The target is a response regulator receiver protein from the bacterium Hymenobacter, and the sequence here may be one domain of it. The binding site is a beta strand with its adjoining loops and a helix on either side. The design is a 94-residue minibinder.

Target sequence: MDTLIIDDNPTGIFLTTRLLRREGQPADVITAFVSPVEAVAFFRQQVLTGPLPQLVLLDLNMPLLSGWDVLDALKPLEAHLLDRCVFYVLTSSLAPADAARARQYPLVAGVLHKPLDGAKIQAMHARLQQTRPT

Starting binder sequence: MKNYRIFVYSEDGEGIVYMIVPKDMDLSDEEIKEIASGAGIDEEIVKEVVGEEEYEKFFYMDEEYNVLTAEADTLEDAIKVVELMKKVNEYLNQ

Folding the sequences together gives this model.
Amino acid sequence: MDTLIIDDNPTGIFLTTRLLRREGQPADVITAFVSPVEAVAFFRQQVLTGPLPQLVLLDLNMPLLSGWDVLDALKPLEAHLLDRCVFYVLTSSLAPADAARARQYPLVAGVLHKPLDGAKIQAMHARLQQTRPT
Amino acid sequence: MKNYRIFVYSEDGEGIVYMIVPKDMDLSDEEIKEIASGAGIDEEIVKEVVGEEEYEKFFYMDEEYNVLTAEADTLEDAIKVVELMKKVNEYLNQ
Repeated sequence: MDTLIIDDNPTGIFLTTRLLRREGQPADVITAFVSPVEAVAFFRQQVLTGPLPQLVLLDLNMPLLSGWDVLDALKPLEAHLLDRCVFYVLTSSLAPADAARARQYPLVAGVLHKPLDGAKIQAMHARLQQTRPT
Repeated sequence: MKNYRIFVYSEDGEGIVYMIVPKDMDLSDEEIKEIASGAGIDEEIVKEVVGEEEYEKFFYMDEEYNVLTAEADTLEDAIKVVELMKKVNEYLNQ
């Protein structure tokens, strides 16, 4: 499963890629953007004619452009993305407000609470296989 | 004009990672070394799979950190680099 990570912290990218690699398939491709601005530009460029990742892992806690700001910026593209990309947002908060807010975004299939582990990745992948045609 | 650096790394041939970084973003030595610790992609295999012309256009070995790197002038070309490396990943995992 081709996966895109959006996280302005390179250490966060490395940890997440390590878990995805451990729990994924050898042919899986992981792409990462350290810039949420460039990640939004990627979707704008690719949405009509380009390849898109099947899964997007989006960190919420980014200081200049938050994960929520990214989702808001993608709203004009939503109709073109809904059957092609699935988002999971990453949060360190235990408060239910993040889950409630995430449900307001049709692109978002779920929330992963940090720290990430193999079981959370496996559960996410299993859920995606049940709900998305290949 | 913005430029992009694409770090390409893999451990044990599983899940190749392509981190797209604007060239004006500062990464610390520790961050680059963390990326480089996953290096191991043979540049000769990359040349064979993508072709020498495309290889010379985008790719080089970063001698300071001994990691295969690519550069692109535009986001469109950065995405093309990732697509070329998908072919390398398929070759390595077939």

All structures and binding outcomes here come from computation, not measurement. Every mutation is in the binder, and each trial is compared with the working design, the best so far.

## Positions 2, 31 and 86

What happens with arginine in place of Lys2, arginine in place of Glu31 and phenylalanine in place of Lys86?

The variant ranks far worse, with no reliable placement on the target. In the starting design, Lys2 has no lasting contact, Glu31 rests against target Pro10, and Lys86 touches target Val29 and forms a salt bridge with target Asp2. Phenylalanine cannot form that bridge, but any of the mutations could be responsible.

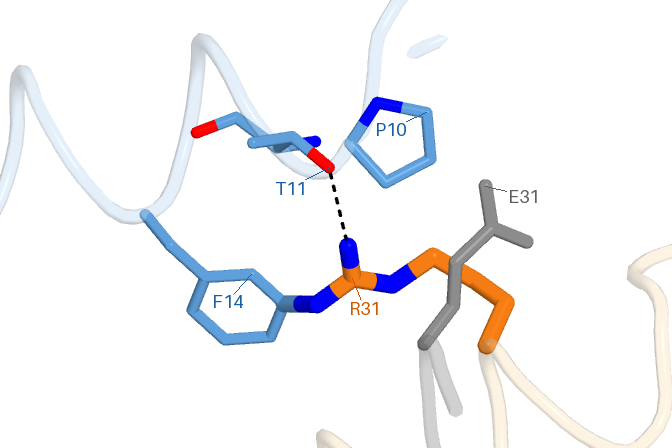
Arginine in place of Glu31 near target Pro10, Thr11 and Phe14, with the old side chain gray, the new one orange and target residues blue. Here and below, any dashes link polar atoms that lie close in one sampled model; the discussion ignores those that don't recur across predictions.

## Positions 19, 25 and 89

How does the binder fare with alanine in place of Met19, arginine in place of Met25 and lysine in place of Asn89?

These are predicted to impair binding severely, and no dependable complex emerges. Met19, on strand 2, lies against target Ile13 and Val34, loop residue Met25 also meets Val34, and Asn89 only grazes the target. Shortening one methionine and charging the other may strip cover from this hydrophobic patch.

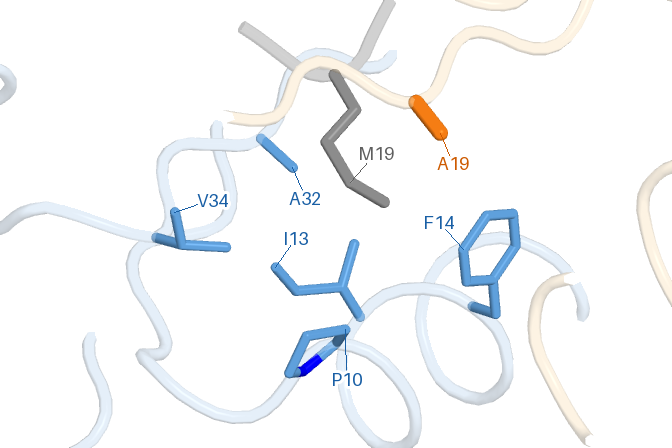
Alanine in place of Met19, with target Pro10, Ile13, Phe14, Ala32 and Val34.

## Position 16

What does phenylalanine in place of Ile16 do?

It is expected to enhance affinity and enters the working design. Isoleucine only brushes target Val29 and Ile30, whereas the new residue hydrogen-bonds through its backbone to target Arg21. The ring may therefore help indirectly, by settling its loop. Elsewhere, Met25 gains contact with target Pro10, and Lys86 loses its salt bridge.

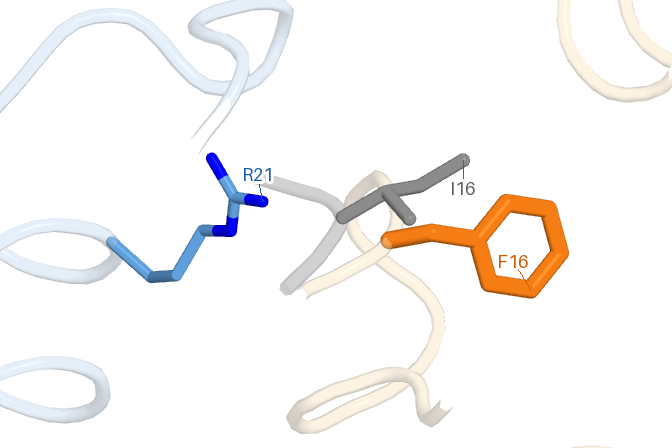
Phenylalanine in place of Ile16, beside target Arg21.

## Positions 17 and 79

What follows from tyrosine in place of Val17 and glutamate in place of Ile79?

The pair is predicted to be very damaging, leaving the binding mode uncertain. Val17, on strand 2, sits against target Thr17 and Ile30, while Ile79, on helix 4, meets target Phe42 and Gln46. Tyrosine may crowd the first spot, and glutamate may put a charge against an aromatic ring at the second.

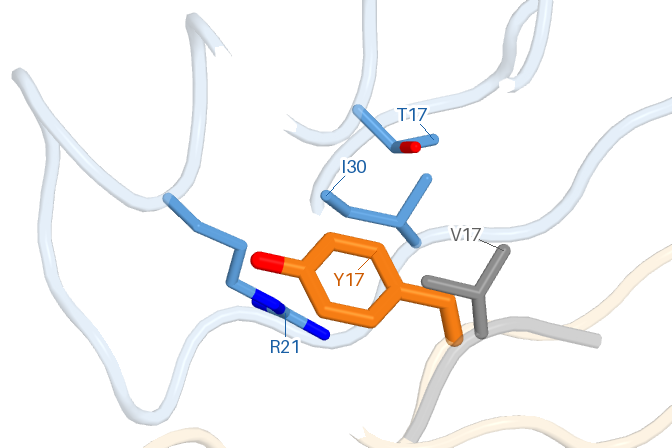
Tyrosine in place of Val17, overlaid on the earlier design's pose, with target Thr17, Arg21 and Ile30.

## Positions 16, 27 and 86

What about isoleucine in place of Phe16, phenylalanine in place of Leu27 and tyrosine in place of Lys86?

This combination ranks worse. The new rings keep their predecessors' contacts, position 27 with target Pro10 and position 86 with target Val29, but Ile16 lacks the hydrogen bond to target Arg21. Helix 4 gains contacts with target Gln45, Gln46 and Pro51, while its Leu75 loses target Phe33 and Phe42. The lost bond and hydrophobic contacts plausibly outweigh the gains.

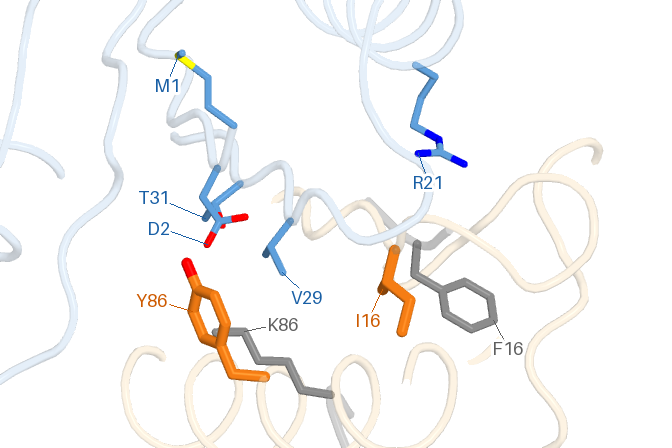
Tyrosine in place of Lys86 and isoleucine in place of Phe16, with target Met1, Asp2, Arg21, Val29 and Thr31.

## Positions 4 and 82

What is the effect of proline in place of Tyr4 and threonine in place of Val82?

Affinity is expected to drop sharply, and the binder finds no convincing position. Tyr4, on strand 1, leans on target Glu38 and hydrogen-bonds to it, while Val82 just skims target Thr31. Proline cannot donate that bond and tends to disrupt strands, making it the likelier, though unproven, cause.

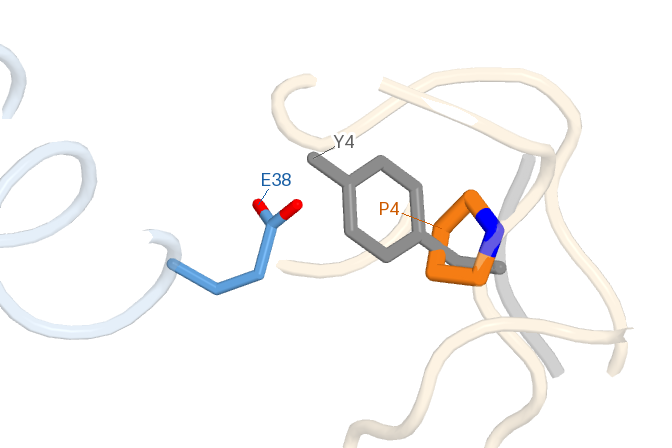
Proline in place of Tyr4, near target Glu38.

## Positions 4, 16 and 31

How do lysine in place of Tyr4, lysine in place of Phe16 and aspartate in place of Glu31 turn out?

They rank much worse, without a trustworthy model of the complex. Lysine could in principle pair with target Glu38, but it lacks Tyr4's flat ring. At position 16, its charge may be repelled by target Arg21. Aspartate may be too short to follow Glu31, on helix 1, in reaching target Pro10 and Phe14.

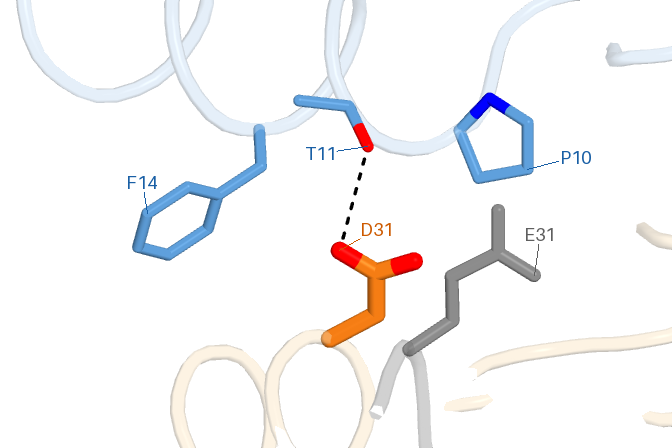
Aspartate in place of Glu31, with target Pro10, Thr11 and Phe14.

## Positions 25, 75 and 76

Where do serine in place of Met25, phenylalanine in place of Leu75 and aspartate in place of Glu76 lead?

They are predicted to impair binding greatly, and the docking becomes unreliable. Met25 touches target Pro10 and Val34, Leu75 nestles among target Phe33, Ala41 and Phe42, and Glu76 grazes target Gln45. Serine gives up hydrophobic surface, and phenylalanine may overfill leucine's niche.

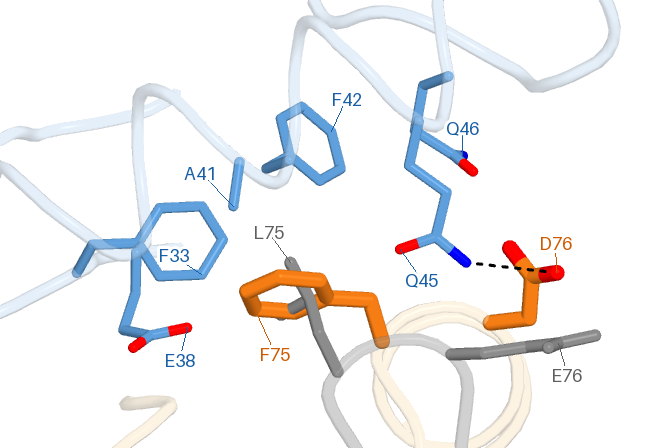
Phenylalanine in place of Leu75 and aspartate in place of Glu76, with target Phe33, Glu38, Ala41, Phe42, Gln45 and Gln46.

## Positions 20 and 75

What comes of glutamate in place of both Ile20 and Leu75?

The result ranks far worse and yields no credible binding arrangement. Ile20 pairs its backbone with target Ala32 and Val34, and its side chain, like Leu75's, lies against target Phe33. Burying negative charges on this nonpolar surface is probably costly.

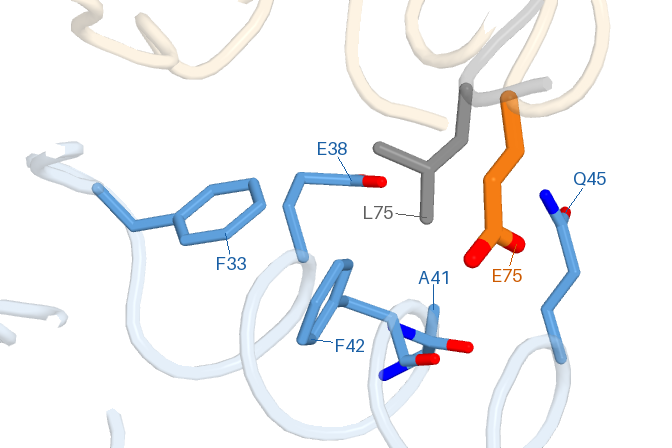
Glutamate in place of Leu75, overlaid on the earlier design's pose, with target Phe33, Glu38, Ala41, Phe42 and Gln45.

## Positions 15 and 27

What changes with alanine in place of Gly15 and tyrosine in place of Leu27?

These loop mutations are expected to reduce affinity. Alanine makes firmer contact with target Arg21 than glycine does, but tyrosine mostly loses leucine's hold on target Pro10. Either that loss or reduced loop flexibility without glycine could explain the result.

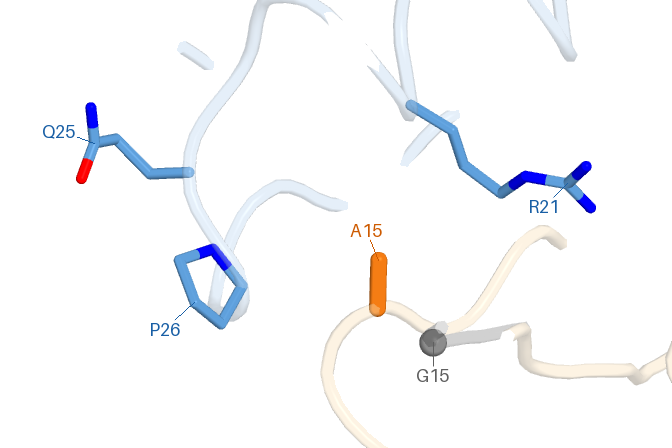
Alanine in place of Gly15, with target Arg21, Gln25 and Pro26.

## Positions 8 and 67

What do isoleucine in place of Val8 and isoleucine in place of Val67 do?

Together they are predicted to improve binding, and both join the working design. Neither strand position holds a contact with the target before or after, and Met25 loses target Pro10, so the contacts do not explain the gain. The larger side chains may fill out the binder's own fold.

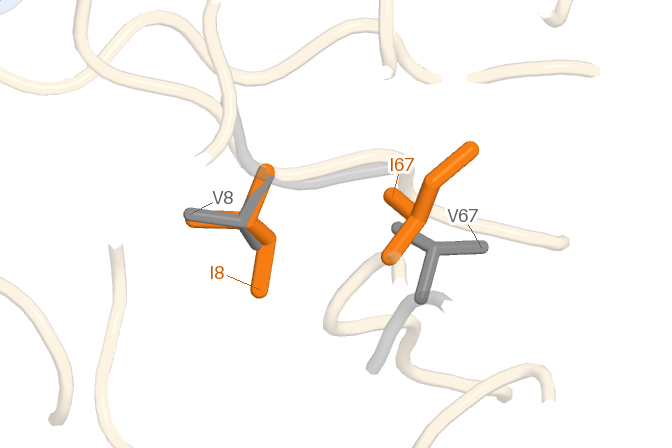
Isoleucine in place of Val8 and of Val67, with no target residue near enough to draw.

## Positions 17, 20 and 90

How does the design respond to phenylalanine in place of Val17, glutamate in place of Ile20 and lysine in place of Glu90?

The set is predicted to be highly damaging, and the complex cannot be modelled with confidence. Glu90 has no regular target partner, so suspicion falls on strand 2. A ring may not fit where Val17 meets target Thr17 and Ile30, and glutamate again replaces Ile20's hydrophobic contact with target Phe33.

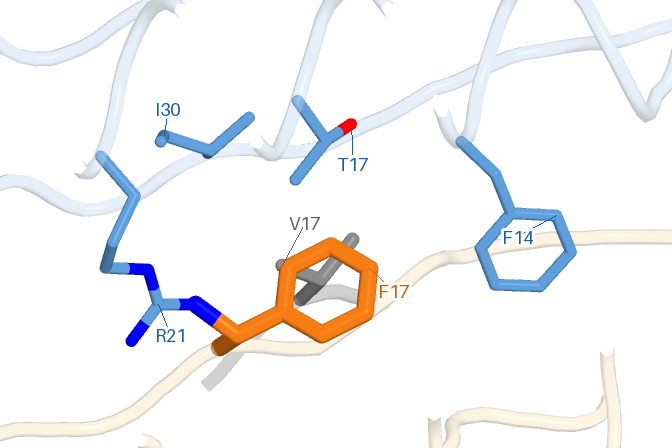
Phenylalanine in place of Val17, with target Phe14, Thr17, Arg21 and Ile30.

## Position 9

What happens with valine in place of Tyr9?

It ranks worse. Valine keeps this strand 1 position's contact with target Phe14 but loses the hydrogen bond to target Thr17, suggesting that tyrosine's reach and hydroxyl matter. Elsewhere, Tyr18 loses contact with target Thr31, and Glu34 gains a hydrogen bond to target Thr11.

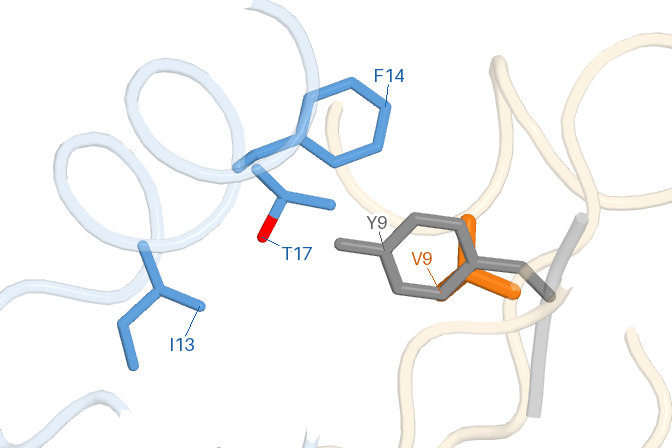
Valine in place of Tyr9, with target Ile13, Phe14 and Thr17.

## Position 22

What is the effect of methionine in place of Pro22?

It is predicted to be advantageous and is carried forward. Proline, on strand 2, touches target Ser35, whereas methionine lies along target Glu38, probably helped by its length and flexibility. Lys2 also gains a salt bridge with that glutamate, and Val17 gains contact with target Arg21.

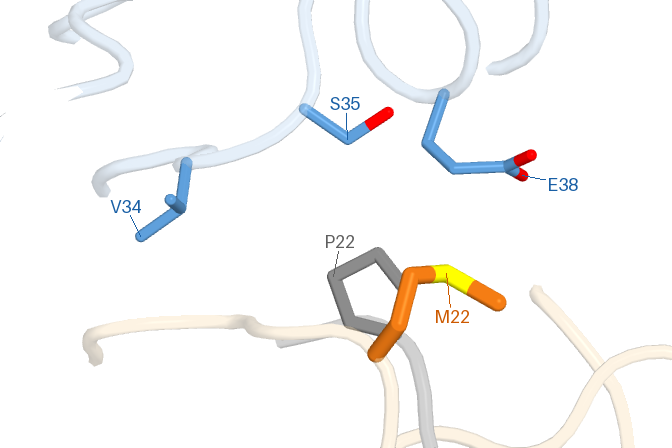
Methionine in place of Pro22, with target Val34, Ser35 and Glu38.

## Position 17

How does isoleucine in place of Val17 compare?

It is predicted to be tolerated, ranking about the same, so valine stays. Isoleucine keeps target Thr17 and Ile30 but not Arg21. Lys2's salt bridge and Glu14's contact with target Pro26 also disappear, suggesting that neither is essential. The position seems to accept either branched side chain.

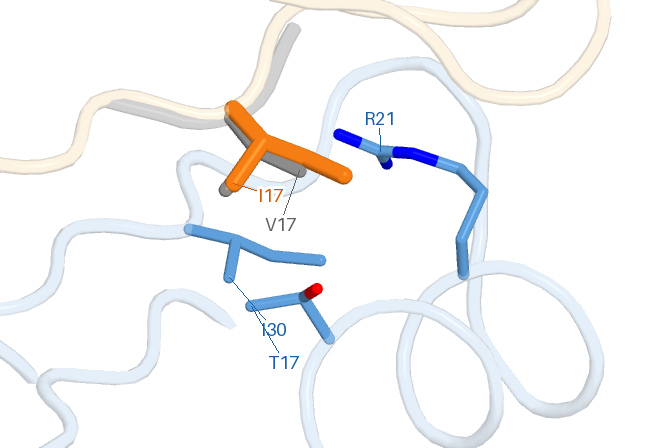
Isoleucine in place of Val17, with target Thr17, Arg21 and Ile30.

## Position 75

What does valine in place of Leu75 do?

It is expected to reduce affinity greatly. Leucine spans target Phe33, Ala41 and Phe42, but the shorter valine reaches only Phe42. Lys2 also loses target Glu38, and Val17 loses target Arg21. Given the earlier trials with phenylalanine and glutamate, this niche appears to need leucine's size and shape as well as its hydrophobicity.

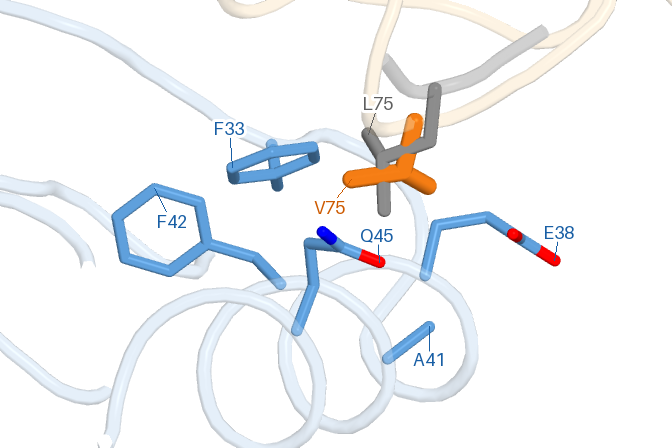
Valine in place of Leu75, with target Phe33, Glu38, Ala41, Phe42 and Gln45.

## Positions 7, 14 and 40

What follows from tyrosine in place of Phe7, glycine in place of Glu14 and lysine in place of Gly40?

The trio ranks better and is kept. Positions 7 and 40 have no persistent target contact in either form. Glycine weakens Glu14's loop contact with target Pro26, and Val17 loses target Arg21. These contacts do not account for the improvement, and no single mutation can be credited.

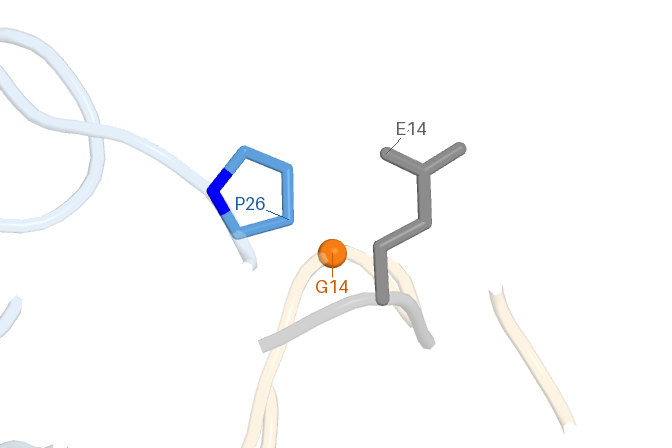
Glycine in place of Glu14, near target Pro26.

## The final design and what the target wants

That variant is the best overall. It carries Tyr7, Ile8, Gly14, Phe16, Met22, Lys40 and Ile67, ranks far better than the start and has a confidently predicted interface.

Final binder sequence: MKNYRIYIYSEDGGGFVYMIVMKDMDLSDEEIKEIASGAKIDEEIVKEVVGEEEYEKFFYMDEEYNILTAEADTLEDAIKVVELMKKVNEYLNQ

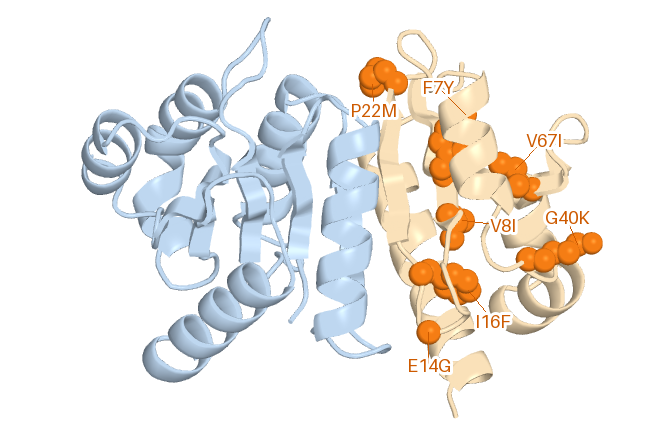
The final complex, with the target pale blue, the binder pale orange and side chains that differ from the start as orange spheres.

The predictions favor a binder strand that pairs, through the backbones of Tyr18 and Ile20, with target Ile30, Ala32 and Val34. Its side chains are best kept hydrophobic: valine or isoleucine at 17, Met19 against target Ile13, Phe14 and Val34, Ile20 against target Phe33, and Met22 along target Glu38.

Beside that strand, they favor Leu75 among target Phe33, Ala41 and Phe42, with Ile79 also covering Phe42. Binder Tyr4 and Tyr9 supply rings and hydrogen bonds, to target Glu38 and Thr17 respectively, and Phe16 is preferred in the loop by target Arg21. Binder Glu31 and Glu34 lie against target Phe14, while Glu11 and Glu34 form salt bridges with target Arg18.

The clearest things to avoid are shortening Leu75 or Tyr9 to valine. Rings at 17, 27 or 75, negative charge at 20, 75 or 79, and replacing Tyr4, Met19 or Glu31 also look unfavorable, though those mutations appear only in combinations.